Student: The target is an MmcQ-like protein from the Bacteroidota/Chlorobiota group, and the site is a mostly helical stretch at its C-terminal end. The binder is a nanobody, numbered sequentially along its chain.

Target sequence: MNIEELREFCLSLKASEESFPFDDNILVFSVKGKMFCLVNITKYEFINIKCDPEEAVELREQYAEVTPGWHMNKKHWNSVQINGKISDKLLRKWIFNSYELVVKRLPKKVQEELF

Starting nanobody: QVQLVESGGGLVQPGGSLRLSCAASGFEFDLETFLGMGWFRQAPGQGLEAVAAISLGSILKYYADSVKGRFTISRDNSKNTLYLQMNSLRAEDTAVYYCAASRVVTLRRRSAYKYWGQGTLVTVSS

Structure prediction before any mutation:
């Protein structure tokens, strides 16, 4: 998955926005101001995505490419390498799960207005 | 190709329960095609009404006000099967129920649902 494919998928999600809130290298996808996917577009080596804490541990055990979130809360965030070993289909699934988790924590009134 | 097949409709008394199933095939091959599924219903002589919607990861669930607290939407991730648990059924719930799939999770935008099943009849009557 290249950067343009990543952007296309993340931005296809309802109310998703991209920004550079930290510096020019870290592209962040957010919904209603809450981050669900982060990537260094200059190095483009891995993405940071939110994950259920129990599932996060299981994925790290199952996939060498999955590690505790780099510079993120390691209980709730995973880093996933973009080296071709994790399929695009699986990356999209994990990104979408991150988006769902973030949306679930929005006020219910906001969720009902969006969906 | 995506195919949706509903089952579990039938005759039930008021206050009873019924569980609808929707078997999806072709679904697991193209996550870019769907991010949500829903149940819709059409009573005789009436238009389509959205009943419930669920995100493909099953984390987000939304219900029409008329069914909140009585109906539960769910999915079995391993079987690509959508369910609608209908409790405390009323005569007004009598309708043909349709399973549908959408590129987005929505209860509000019927036009976002591109794939539809053929429907299953639910009759709530004494």
């Amino acid at each position: 998955m290249n950067i343009e494919e990543l952007r296309e998928f993340c931005l296809s999600l309802k109310a998703s926005e991209e920004s550079f809130p930290f510096d020019d290298n870290i592209l962040v996808f957010s919904v209603k101001g809450k981050m669900f996917c982060l990537v260094n577009i200059t190095k483009y080596e891995f993405i940071n995505i939110k994950c259920d804490p129990e599932e996060a541990v299981e994925l790290r055990e199952q996939y060498a490419e999955v590690t505790p979130g780099w510079h993120m809360n390691k209980k709730h965030w995973n880093s996933v390498q973009i080296n071709g070993k994790i399929s695009d289909k699986l990356l999209r699934k994990w990104i979408f799960n991150s988006y769902e988790l973030v949306v679930k924590r929005l006020p219910k009134k906001v969720q009902e207005e969006l969906f | 190709q995506v195919q949706l097949v509903e089952s579990g409709g039938g005759l039930v008394q008021p206050g009873g329960s019924l569980r609808l199933s929707c078997a999806a095939s072709g679904f697991e091959f193209d996550l870019e095609t769907f991010l949500g599924m829903g149940w819709f219903r059409q009573a005789p002589g009436q238009g389509l009404e959205a009943v419930a919607a669920i995100s493909l990861g099953s984390i987000l669930k939304y219900y029409a006000d008329s069914v909140k607290g009585r109906f539960t939407i769910s999915r079995d991730n391993s079987k690509n099967t959508l369910y609608l648990q209908m409790n405390s059924l009323r005569a007004e719930d009598t309708a043909v129920y349709y399973c549908a799939a959408s590129r987005v999770v929505t209860l509000r935008r019927r036009s976002a649902y591109k794939y539809w099943g053929q429907g299953t009849l639910v009759t709530v009557s004494s």

How do they meet?

Tutor: Every structure and binding effect here is computed, not measured in a laboratory. The nanobody's CDR2 loop lies across the target's Glu100 and Lys104, CDR1 sits near Arg92 and Phe96, and CDR3 reaches the terminal Phe115. Each variant is compared with the template, the best design so far.

Student: What happens with E32W, L35H and R108H?

Tutor: The variant ranks far worse. In the template, Glu32 forms a salt bridge with the target's Arg92, Leu35 rests against its Phe96, and Arg108 hydrogen-bonds to its backbone. The variant cannot be placed reliably, and no single substitution can be blamed.

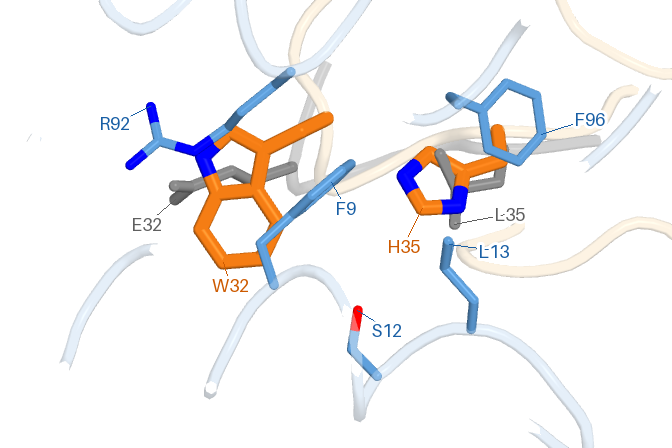
E32W and L35H near target Arg92 and Phe96, with old side chains gray, new ones orange and target residues blue. Throughout, dashed lines are the polar contacts of just the one model drawn; some don't hold up in repeat predictions, and the text doesn't count them.

Student: And I59T alone?

Tutor: Predicted affinity decreases sharply. Ile59, in CDR2, nestles against the target's Glu100, Leu101 and Lys104. Threonine's placement is uncertain, but being shorter and more polar, it probably covers the leucine and its neighbours' carbon stems poorly.

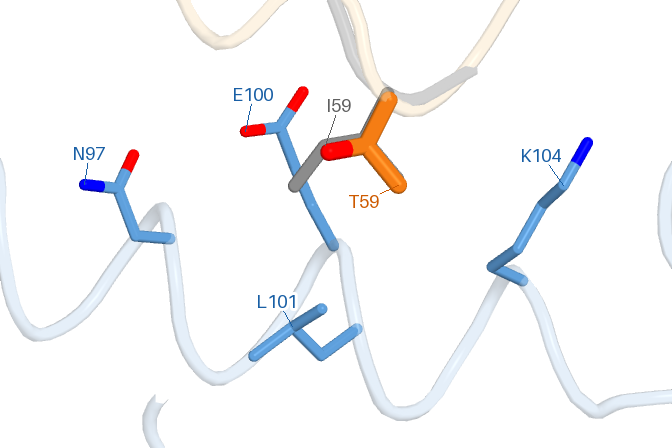
I59T beside target Glu100, Leu101 and Lys104.

Student: What about E28T with I59R?

Tutor: Computed binding goes down a long way. Glu28, in CDR1, only grazes the target's Lys89, so suspicion falls on putting a charge in Ile59's nonpolar seat. There is no dependable structure to confirm that.

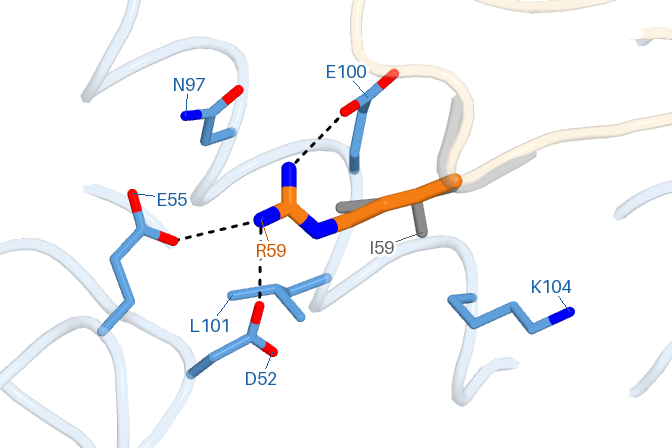
I59R among target Asp52, Glu55, Glu100, Leu101 and Lys104.

Student: How do E28S, G57S and R110S fare?

Tutor: They underperform in silico. The template's Gly57 hydrogen-bonds through its backbone to the target's Glu100, whereas Glu28 makes little contact and Arg110 nothing lasting. A side chain at 57 might distort that CDR2 turn, though the new arrangement is unresolved.

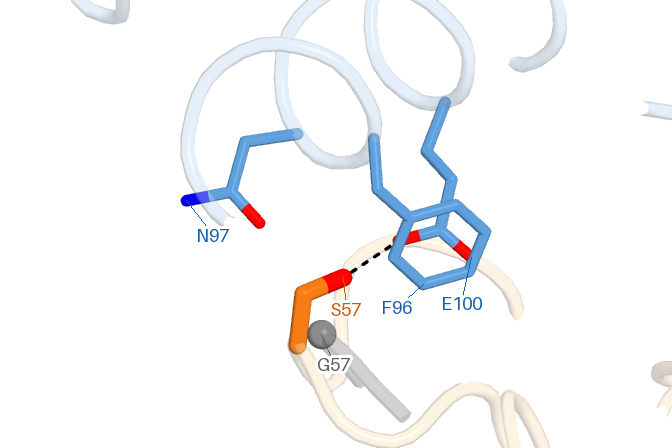
G57S near target Phe96, Asn97 and Glu100.

Student: What does L107F do?

Tutor: Predicted affinity increases, and this variant becomes the template. Leucine and phenylalanine at this CDR3 position both just brush the target's Phe115, so local contacts don't explain it. The benefit may be indirect: the binder's Leu56 and Val105 now meet target Phe96, and Tyr62 meets target Lys108. Meanwhile Glu32 loses its salt bridge, and Arg108 its bond to the target's Glu112 backbone.

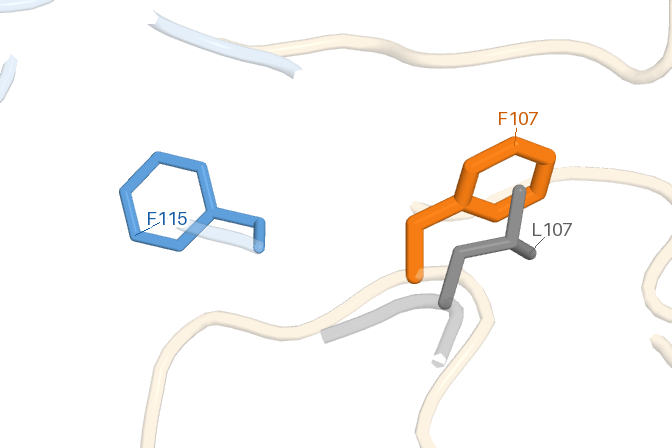
L107F beside target Phe115.

Student: And L31F with E32T?

Tutor: This pair ranks better and is carried forward. In CDR1, neither residue at 31 holds a steady contact, while Thr32 skims the target's Lys89 where Glu32 had become disengaged. So small a difference leaves the gain unexplained.

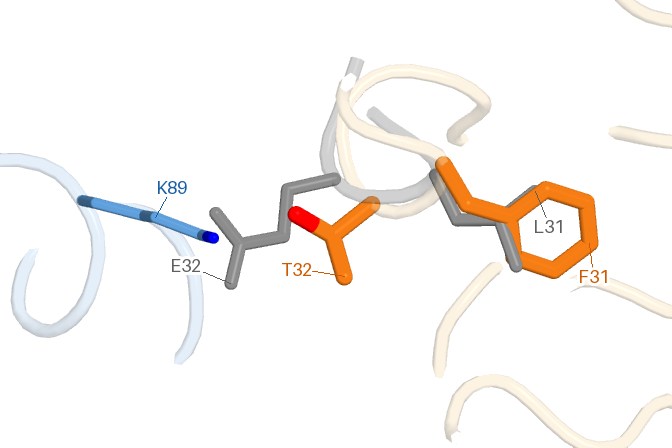
L31F and E32T with target Lys89.

Student: What comes of Y62R?

Tutor: Predicted affinity is much lower. Tyr62, in CDR2, lies against the target's Lys108, Gln111, Glu112 and Phe115, and hydrogen-bonds to Gln111. Arginine keeps to Glu112 and Phe115, bonding to their backbone. A flexible cation may suit this lysine-flanked surface less than a flat ring does.

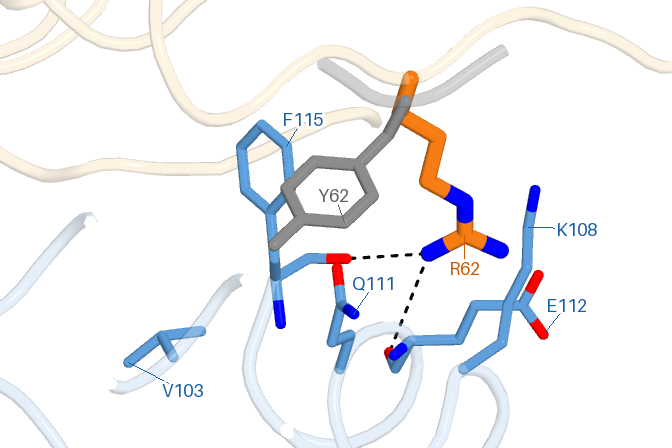
Y62R with target Lys108, Gln111, Glu112 and Phe115.

Student: How about K114D?

Tutor: Computed binding is about level, so the template stays. Neither side chain at this CDR3 position steadily engages the target. Elsewhere, the binder's Tyr62 loses contacts while Phe107 and Arg109 gain some, perhaps an even trade.

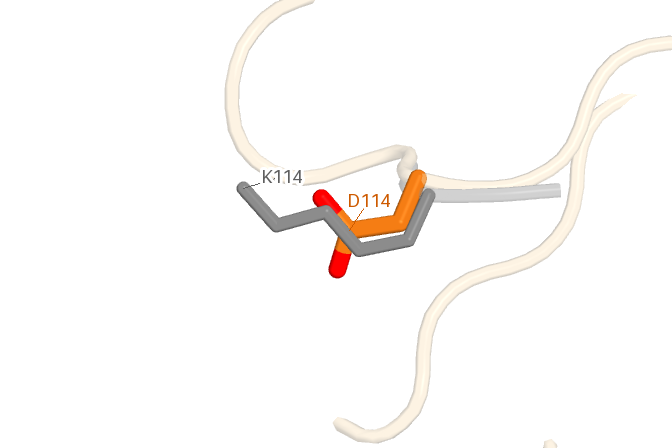
K114D, with no target residue close enough to draw.

Student: What about I59R, F107L and K114G together?

Tutor: They underperform badly in silico. Arg59 forms salt bridges with the target's Asp52, Glu55 and Glu100, but lacks isoleucine's contact with Lys104. Leu107 still meets target Phe115, position 114 stays uninvolved, and Tyr62 lets go of target Gln111 and Phe115. Salt bridges pay a price for shedding water, and here they apparently fail to offset the other changes.

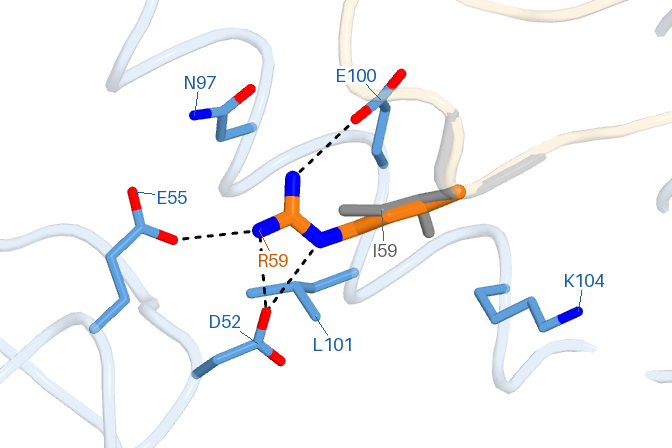
I59R with target Asp52, Glu55, Glu100 and Lys104.

Student: And D30T?

Tutor: Predicted affinity decreases. Asp30, in CDR1, pairs with the target's Lys89, while neutral threonine finds no lasting partner. The framework's Lys68 also loses its salt bridge to target Glu112. The negative charge at 30 seems to be useful.

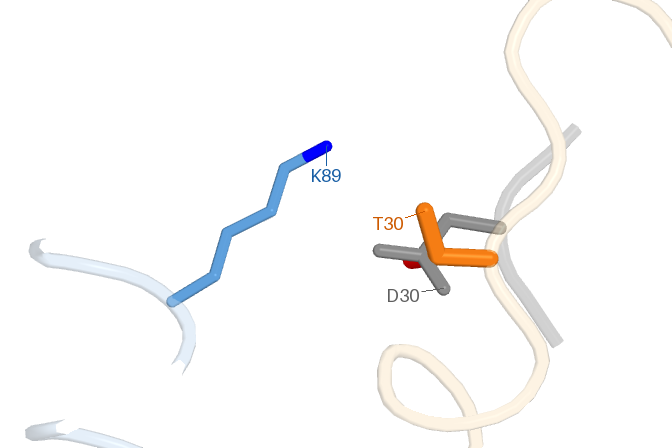
D30T near target Lys89.

Student: What does K61T do?

Tutor: It ranks about the same and is not kept. Both residues at this CDR2 position hydrogen-bond to the target's Lys108 through their own backbone, which is probably why the swap matters little.

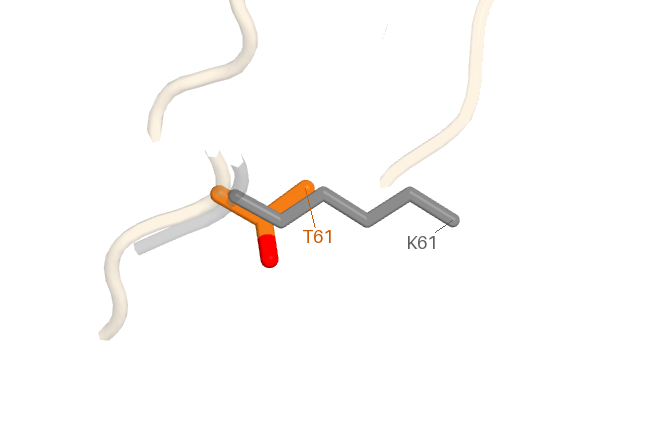
K61T, with no target residue drawn.

Student: How does R109E compare?

Tutor: Predicted affinity is essentially unchanged, and the template stands. Arg109, in CDR3, sits near the target's like-charged Lys14, and glutamate turns that into a salt bridge. Although CDR1 gains contacts with target Arg92 and Lys93, the binder's Asp30 loses its salt bridge and Leu56 leaves target Phe96, so the effects may cancel.

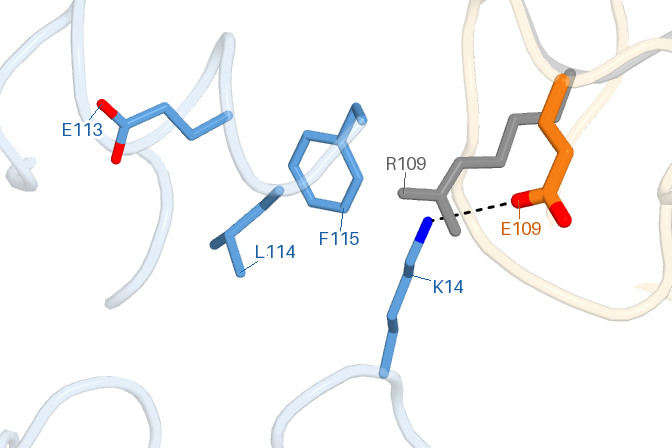
R109E near target Lys14 and Phe115.

Student: What about T32E, T106S and R109P?

Tutor: Computed binding goes up, making this the template. Glu32 exchanges threonine's light touch on target Lys89 for a salt bridge with Lys93. Pro109 removes the charge near target Lys14 and leans on Phe115, which Ser106, like threonine, only skims. The binder's Phe107 spreads onto target Gln111 and Glu112 as Tyr62 withdraws from Gln111 and Phe115. Charge pairing and packing could both help, but their shares cannot be separated.

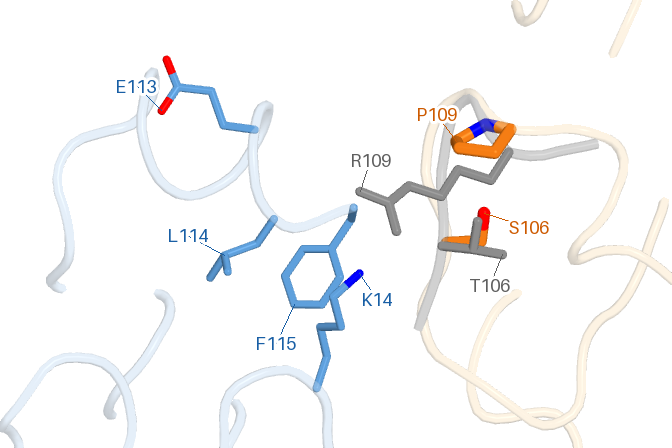
R109P and T106S near target Lys14 and Phe115.

Student: And F31L, I59L and P109G?

Tutor: That variant ranks worse. Leu59 still meets the target's Glu100 and Leu101 but misses Lys104, and Gly109 gives up proline's contact with Phe115. The binder's Ser55 also stops nestling against Glu100, while position 31 remains uninvolved. Looser packing in either loop could be responsible.

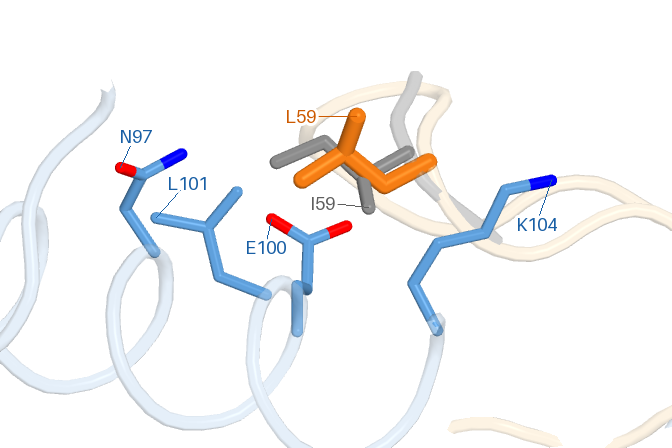
I59L beside target Glu100, Leu101 and Lys104.

Student: How do E32Y, I59R and F107W fare?

Tutor: Predicted affinity is far lower. Tyrosine cannot keep Glu32's salt bridge, and arginine replaces the well-seated Ile59. Bulkier tryptophan might also upset Phe107's packing and its backbone hydrogen bond to target Phe115. Without a trustworthy model of the complex, these remain inferences.

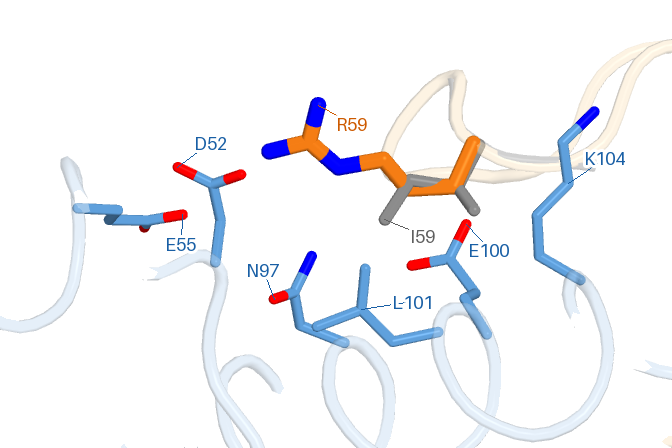
I59R laid onto the earlier design's pose, near target Glu100, Leu101 and Lys104.

Student: What happens with E32D, G57S and I59R?

Tutor: Computed binding goes down steeply. Aspartate keeps the charge but has less reach toward the target's Lys93, and the other substitutions alter residues that hold its Glu100. No reliable placement emerges. Every variant carrying Arg59 does badly, though none tests it alone.

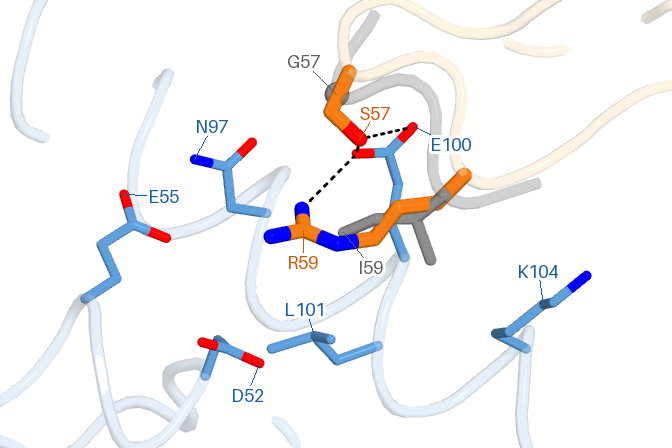
I59R and G57S near target Asn97, Glu100, Leu101 and Lys104.

Student: And E32W, S58G and F107E?

Tutor: The variant underperforms heavily in silico. Tryptophan removes the charge facing target Lys93, glycine may loosen CDR2 where Ser58 grazes target Glu100, and glutamate at 107 could be repelled by target Glu112. Its own contacts are too uncertain to decide among these.

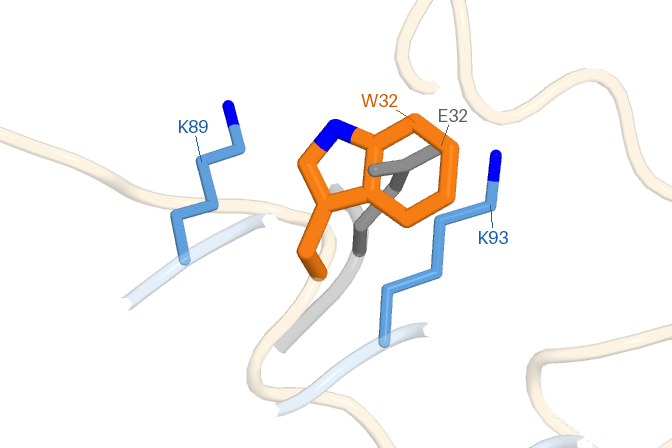
E32W near target Lys89 and Lys93.

Student: Which design ranks best overall?

Tutor: The one carrying L31F, T106S, L107F and R109P, with position 32 back at glutamate. It ranks far better than the start, and its interface is predicted with confidence.

Its sequence: QVQLVESGGGLVQPGGSLRLSCAASGFEFDFETFLGMGWFRQAPGQGLEAVAAISLGSILKYYADSVKGRFTISRDNSKNTLYLQMNSLRAEDTAVYYCAASRVVSFRPRSAYKYWGQGTLVTVSS

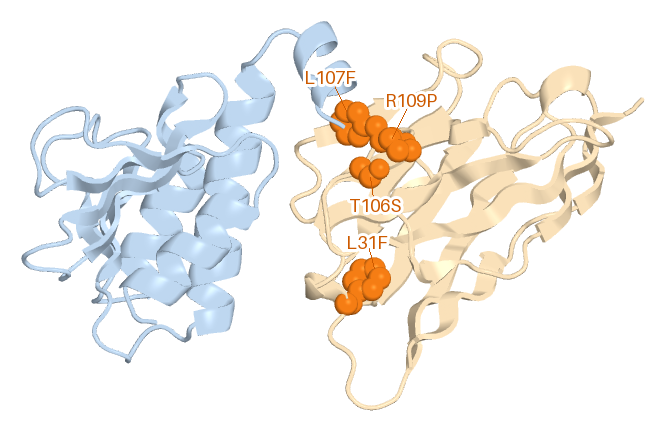
The whole final complex, with the target pale blue, the binder pale orange and side chains that differ from the start as orange spheres.

Student: So what does this target want from a binder?

Tutor: The predictions favor a closely fitted CDR2. Ile59 and Leu60 supply nonpolar bulk against the target's helix from Glu100 to Lys104, while Ser55 and the Gly57 backbone hydrogen-bond to Glu100. Position 61 works through its backbone and tolerates threonine.

Around that centre, they favor the binder's aliphatic Leu35, Leu56 and Val105 over the target's Phe96, and the rings of Tyr62, Phe107 and Pro109 against the patch formed by its Gln111, Glu112 and Phe115. In CDR1, acidic Asp30 and Glu32 complement the target's Lys89 and Lys93.

They disfavor threonine at 59 or 30 and arginine at 62, each tested alone. Arginine at 59 and serine at 57 look risky too, though only combinations speak to them. Above all, they favor keeping the close nonpolar fit over trading it for new salt bridges or hydrogen bonds.